# A minibinder against a helical face of Orbaceae lysozyme

A tyrosine stands out from one helix of this lysozyme from Orbaceae, at the end of a nonpolar strip formed by a leucine, a cysteine and an isoleucine. A 65-residue helical minibinder is modelled against that strip. All structures and binding changes here are computed predictions, not experimental observations.

Target sequence: MIISNKGLNLIKKFESLRLKAYQSLSGNWEIGYRHTKNVTPNDMISELQADCFLIQDLYQIEQSINDSVCVDINQNQFDALCSLIMDIGIMVFNKSALLIKLNKADYLGASKEFKKFNKSENLVLAKLIRRRKMETELFCSDL

Starting binder: MTDEETDEDAKAIVRKALKQGKTAAQKLQDVIAYFEENGIDIIAFRRKNSAEMSKVFELINEEAN

Structure prediction before any mutation:
């Protein structure tokens, strides 16, 4: 399974497009839709290169979901997981209570785990609360 | 040119790039260059042709490690 336009639109709502390299609040160099790999100051890319970085980064996330999730999930659930994992990282997801509950076919319990990922730099952020809420709503939309 | 002909030509370019004796990074850059020259939306292309794009991304992952 690969991300649909619903999942891409959700990610793009919370991750602004930048065609010039910039520093995040944590000081990491980023470009495109928060792409970090091999980014240096003064890098510039096209929109097509930004989209390529996005789907390249998503491919690894998509494969991680396909490999670690042992139960059936629908497209909306897959898209919500893609958005979450793009933000929290594959390693955090693979160790999460969300994945454990999901693999027991506890879809409702898994859905309640999204909101727990609301911190950056040990601070609860309103933007993360809003993103987790939208991801939860997407995950639950066809249940 | 029709969207179907454009899509078939883009698939042929991706398949050709996969067969070359280049690094995976260079293969991806060749694909990007063609898509930019021809105004092809790579996200839309991937939606229709996920198998071709997955092969490119798999090679990048293998060569990175």

The binder's second helix covers target Leu48 and Cys52, its third crosses Asp51 and Ile55, and its fourth lies along Gln56, Tyr59 and Gln60. Every swap is in the binder, and each mutant is made from and compared with the working design, meaning the best one so far.

## The third helix and the loop before it

I40V shortens a loop isoleucine that only grazes target Leu48. The mutant is predicted to keep about the same affinity, so the working design stays as it is. Val40 grazes the same leucine, suggesting that the missing methyl group does little, and binder Ile43 loses contact with target Ile55 at no evident cost.

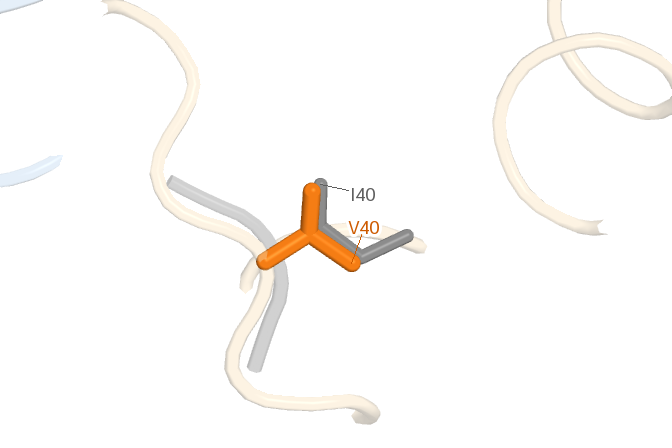
Close-up of I40V, with the old side chain gray and the new one orange; target residues, blue in other close-ups, are too distant to be drawn. The close-ups each come from a single predicted structure, whose polar contacts are dashed; the text follows the consensus of the predictions, so the two can differ.

R46Y/F57I replaces an arginine that lies against target Ile2 and Ile55 and forms a salt bridge with Glu62, along with a phenylalanine that covers target Ile55, Gln56 and Tyr59. Introducing the pair sharply decreases predicted affinity. The mutant cannot be placed reliably on the target. Losing either the charge pair or the broad ring at 57 could be responsible.

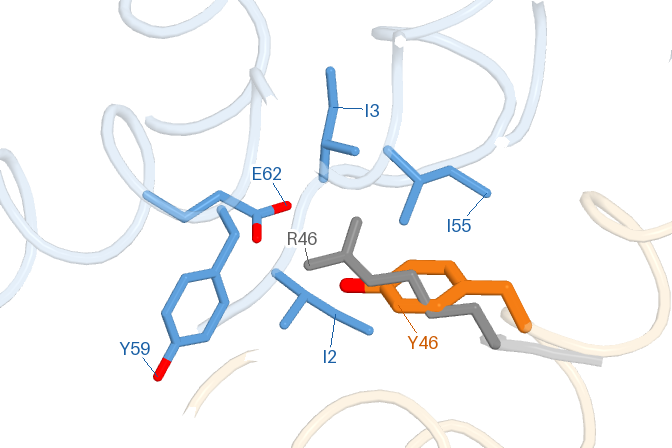
R46Y with target Ile2, Ile55, Tyr59 and Glu62.

I42V trims a side chain resting on target Leu48, Asp51, Cys52 and Ile55. In its presence, modelled binding appears essentially unaffected, and the swap is not kept. Valine reaches the same residues, which probably explains the tolerance, although binder Ile43 again parts from target Ile55.

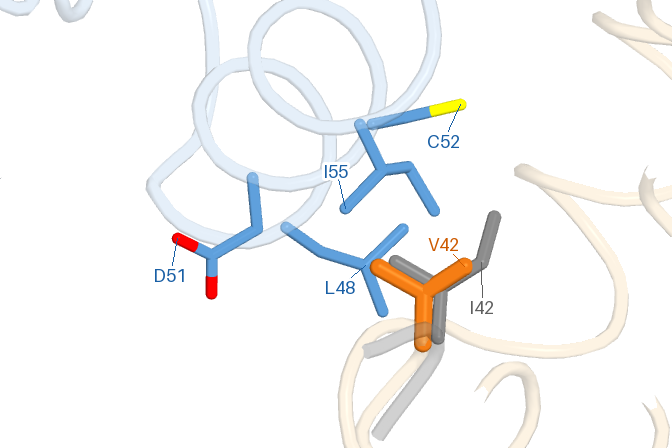
I42V with target Leu48, Asp51, Cys52 and Ile55.

I43R puts a long, positive side chain where isoleucine touches target Asp51 and Ile55. This mutant is expected to lose a great deal of affinity, and no dependable complex emerges. Arginine could in principle pair with the aspartate, but the space seems better suited to a compact nonpolar group.

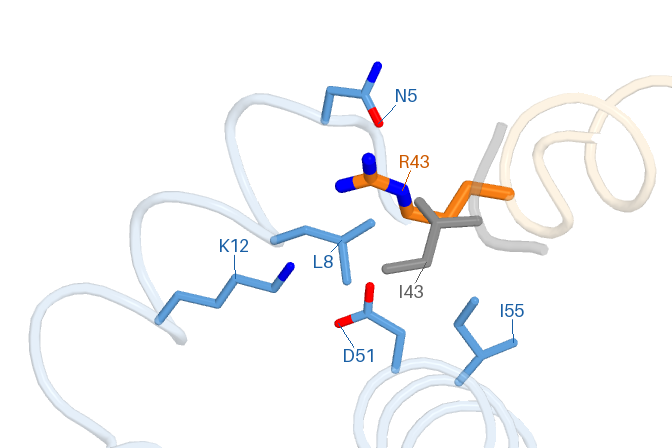
I43R with target Leu8, Lys12, Asp51 and Ile55.

## Along the strip from Leu48 to Tyr59 of the target

I32F/E58R enlarges an isoleucine that sits on target Leu48 and Cys52, and reverses the charge of a glutamate that leans on target Tyr59 and hydrogen-bonds to it. Introducing both swaps lowers computed affinity and leaves the binding geometry uncertain. Crowding at 32 and a lost hydrogen bond at 58 are both plausible causes.

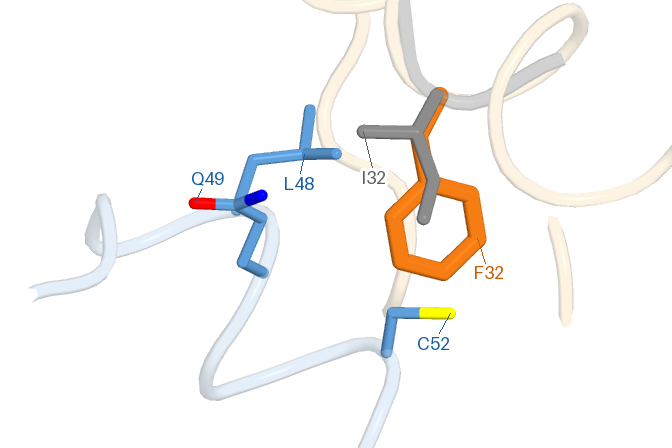
I32F, laid onto the working design's pose, with target Leu48, Gln49 and Cys52.

L28I moves the branch point of a leucine that touches target Cys52. With this swap, predicted binding appears about the same, and Leu28 stays. Isoleucine still meets the cysteine, while the contact between binder Ile43 and target Ile55 drops out. Equal volume and similar chemistry seem to be enough here.

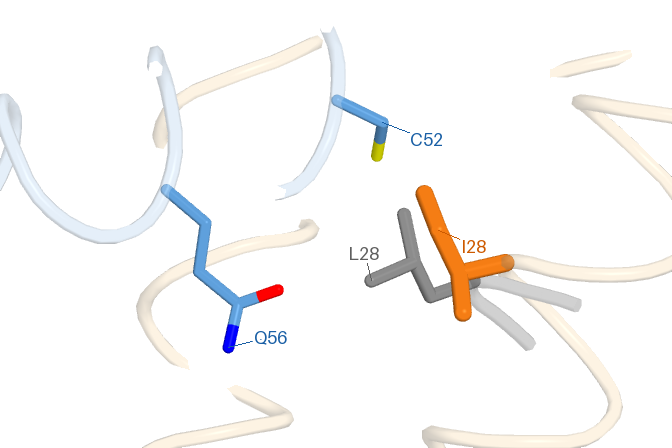
L28I with target Cys52 and Gln56.

I43L makes the reverse exchange at the isoleucine facing target Asp51 and Ile55. The mutant is predicted to lose affinity, and its contacts cannot be assigned with confidence. Since the two side chains are isomers, position 43 probably depends on shape as well as nonpolar character.

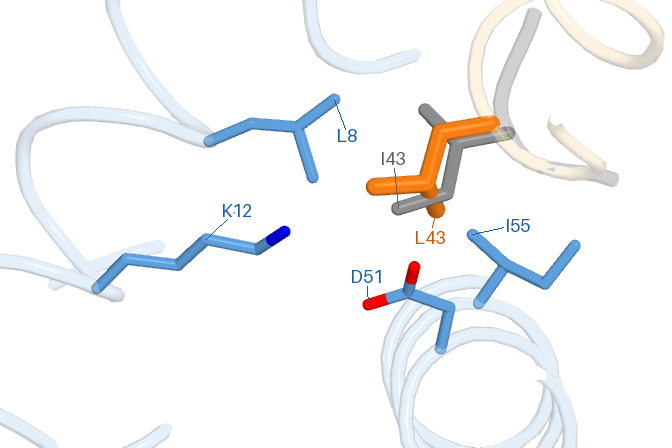
I43L with target Leu8, Lys12, Asp51 and Ile55.

S54M/F57Y lengthens a serine that touches target Tyr59 and adds a hydroxyl to the ring lying over target Ile55, Gln56 and Tyr59. Introducing these swaps greatly reduces modelled affinity, with no settled placement for the binder. Methionine may be too bulky, or the hydroxyl may be buried without a partner; the pair does not separate these possibilities.

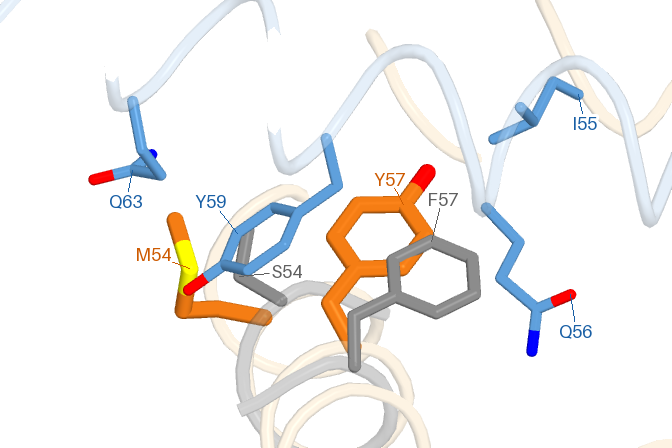
S54M/F57Y with target Ile55, Gln56, Tyr59 and Gln63.

I32S puts a small polar residue in place of the isoleucine on target Leu48 and Cys52. In its presence, computed binding appears severely diminished. There is no trustworthy complex to inspect, but serine would likely leave this nonpolar patch poorly covered.

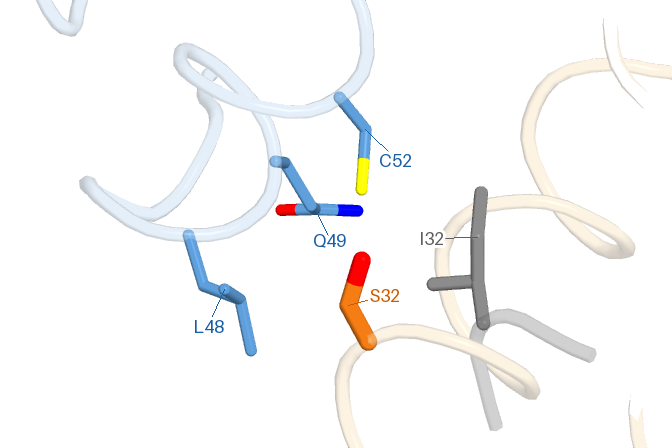
I32S with target Leu48, Gln49 and Cys52.

I32Y offers the same target pair, Leu48 and Cys52, a large aromatic ring instead of isoleucine. The mutant is expected to lose affinity, though less than with serine, and its orientation is unresolved. A ring may preserve some nonpolar cover while fitting the space poorly, which would also agree with the I32F/E58R result.

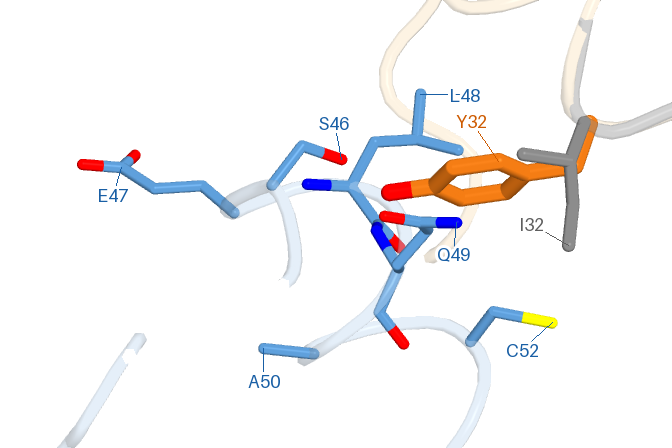
I32Y, laid onto the working design's pose, with target Ser46, Leu48, Gln49 and Cys52.

F57V exchanges the ring spanning target Ile55, Gln56 and Tyr59 for a short branched group. Introducing it cuts predicted affinity steeply, and the binder finds no convincing position. Valine is probably too small to bridge those residues. Here the loss belongs to position 57 alone, so this position may also have contributed in the double mutants that altered it.

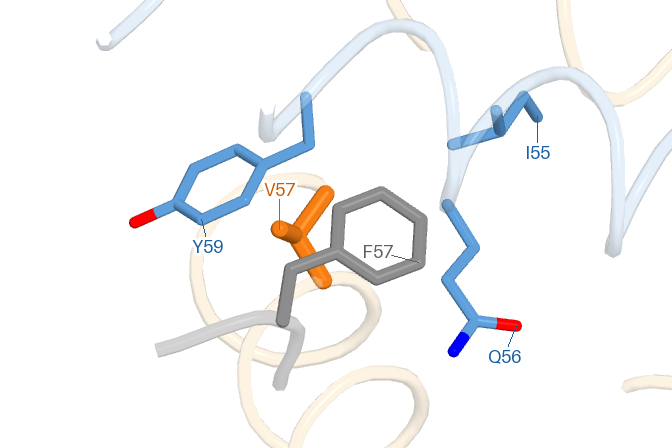
F57V with target Ile55, Gln56 and Tyr59.

## Around target Tyr59

I40L/S54D changes both the loop isoleucine that brushes target Leu48 and the serine against target Tyr59. With the two together, predicted binding appears enhanced, and this mutant becomes the working design. Leu40 still only brushes the leucine and Asp54 still rests on the tyrosine, so the contacts do not explain the gain, and neither swap can take the credit alone.

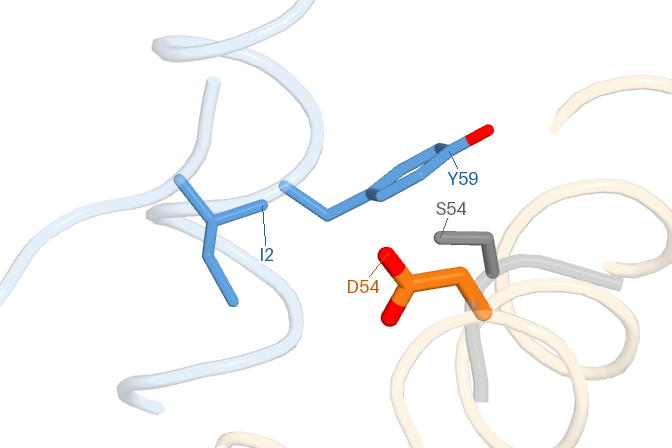
S54D with target Ile2 and Tyr59.

D54M replaces the new aspartate beside target Tyr59 with a flexible nonpolar chain. The mutant is predicted to lose much of its affinity, and its interface is undefined. As with S54M/F57Y, a preference for a short polar residue at 54 would fit. The comparison favors aspartate over methionine but does not test it against serine.

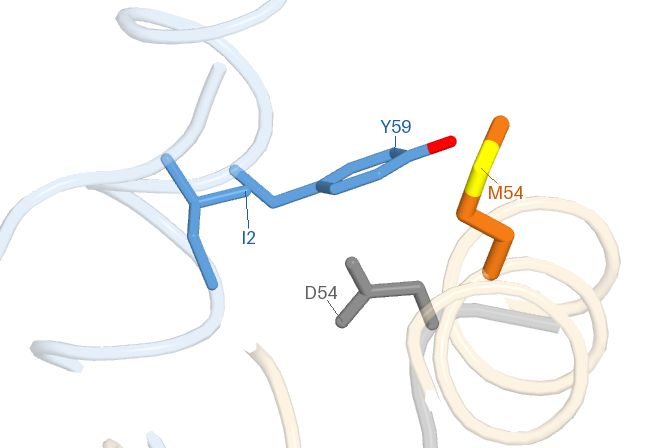
D54M with target Ile2 and Tyr59.

N61V removes an amide that hydrogen-bonds to target Gln60. Introducing valine greatly increases computed affinity, and the swap joins the working design. Val61 lies against both Tyr59 and Gln60 of the target. An exposed hydrogen bond competes with water, so nonpolar cover beside the tyrosine may be worth more. Elsewhere, binder Asp41 is no longer close to target Asp51, which may ease repulsion.

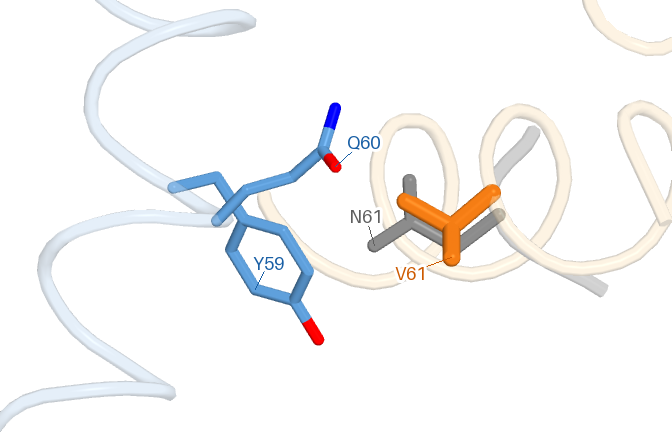
N61V with target Tyr59 and Gln60.

## The binder's second and third helices

E36L/R46W replaces a glutamate that hydrogen-bonds to target Ser46 and touches Leu48, together with the arginine that meets target Ile2, Ile55 and Glu62. In the presence of both, modelled binding appears greatly diminished, and no reliable arrangement is found. Both mutants that remove the Arg46 salt bridge fare badly, which hints at its value, though each carries a second swap.

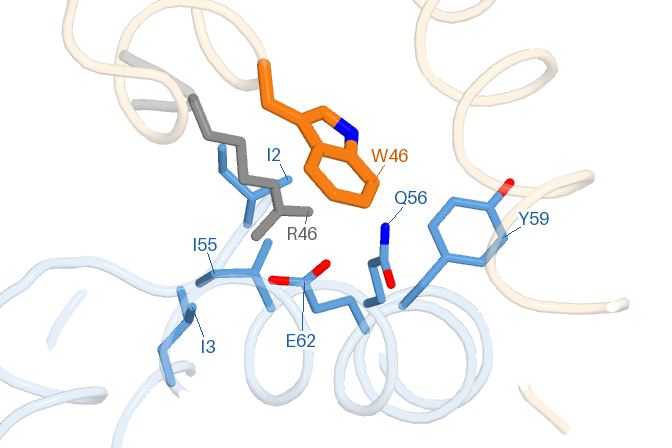
R46W with target Ile2, Ile55, Tyr59 and Glu62.

F35K/I43A places a charge where phenylalanine covers target Leu48, and shrinks the isoleucine on target Asp51 and Ile55. The mutant is expected to suffer a large loss of affinity. Its contacts are uncertain, but both swaps plausibly strip away nonpolar cover, and their shares cannot be separated.

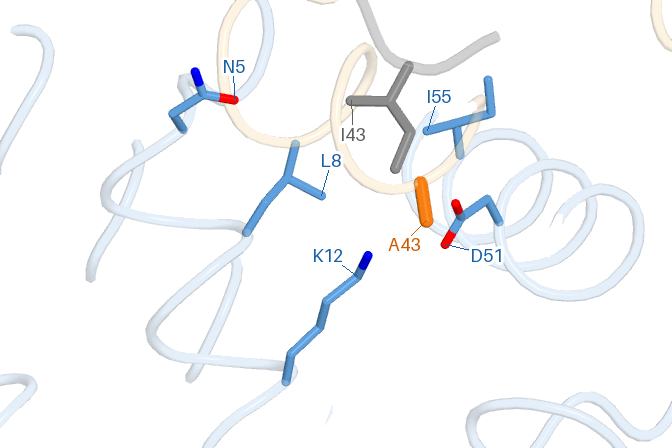
I43A, laid onto the working design's pose, with target Leu8, Asp51 and Ile55.

R47Q neutralizes an arginine in marginal contact with target Ile2 and Ser4. Introducing glutamine raises predicted affinity, and the swap is carried forward. Gln47 hydrogen-bonds to the backbone of target Ile3 and settles against Leu8, so the shorter side chain seems to turn a loose approach into a defined fit. The gain comes even though binder Asp41 is again near target Asp51.

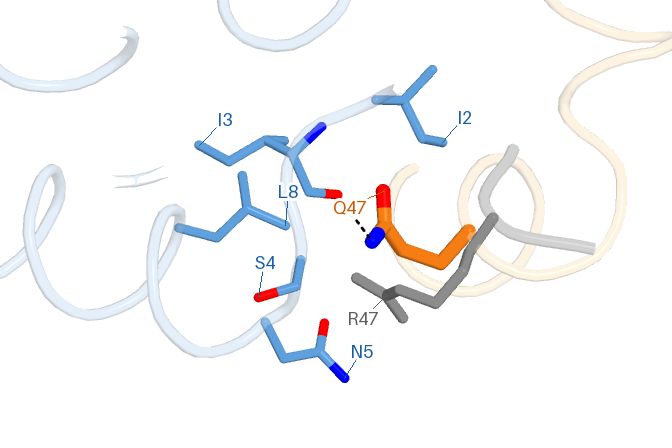
R47Q with target Ile2, Ile3, Ser4 and Leu8.

L28F puts a ring in place of the leucine on target Cys52. With this swap, computed binding appears much weaker. Phe28 still touches the cysteine, but binder Ile32 loses contact with target Leu48, suggesting that the extra bulk pushes the second helix out of position.

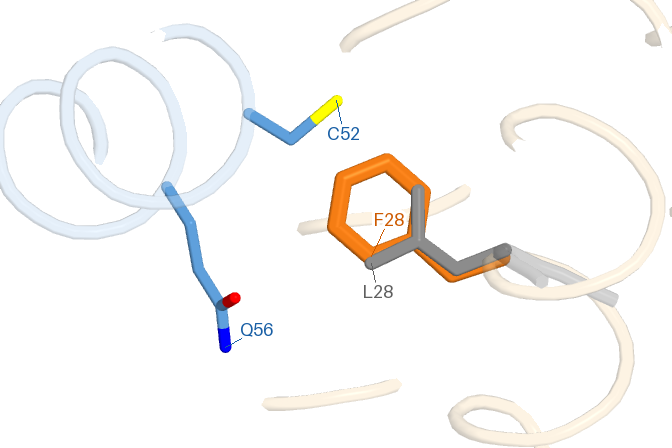
L28F with target Cys52 and Gln56.

## The whole interface

The best design carries I40L/R47Q/S54D/N61V. It is predicted to bind far better than the starting binder, and its interface is modelled with confidence.

Final binder: MTDEETDEDAKAIVRKALKQGKTAAQKLQDVIAYFEENGLDIIAFRQKNSAEMDKVFELIVEEAN

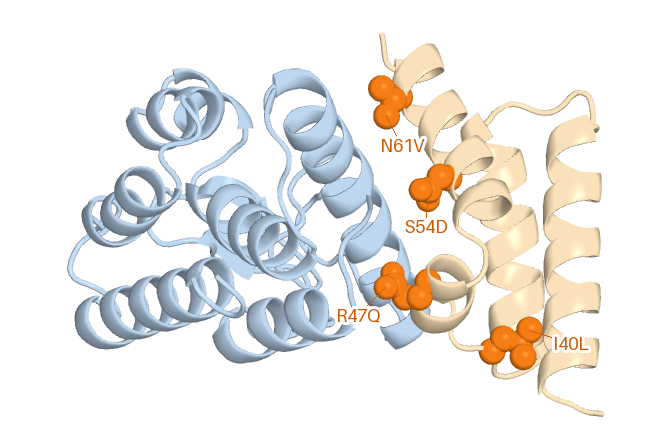
The final complex, with the target pale blue, the binder pale orange and the side chains that differ from the start as orange spheres.

The predictions favor closely fitted nonpolar cover along target Leu48, Cys52, Ile55 and Tyr59. The clearest needs in the binder are isoleucine at 32 and 43 and phenylalanine at 57. Position 28 accepts leucine or isoleucine, and 42 accepts isoleucine or valine. Phe35, Glu36 and the salt-bridging Arg46 look worth keeping, though that evidence comes only from double mutants.

At the edges, the predictions favor valine at binder position 61 against target Tyr59 and Gln60, glutamine at 47 reaching the target backbone, and a short polar residue at 54. Aspartate serves there alongside Leu40, despite lying near the like charge of target Glu62. They disfavor aromatic rings at 28 or 32, serine at 32, arginine or even leucine at 43, methionine at 54 and a small side chain at 57.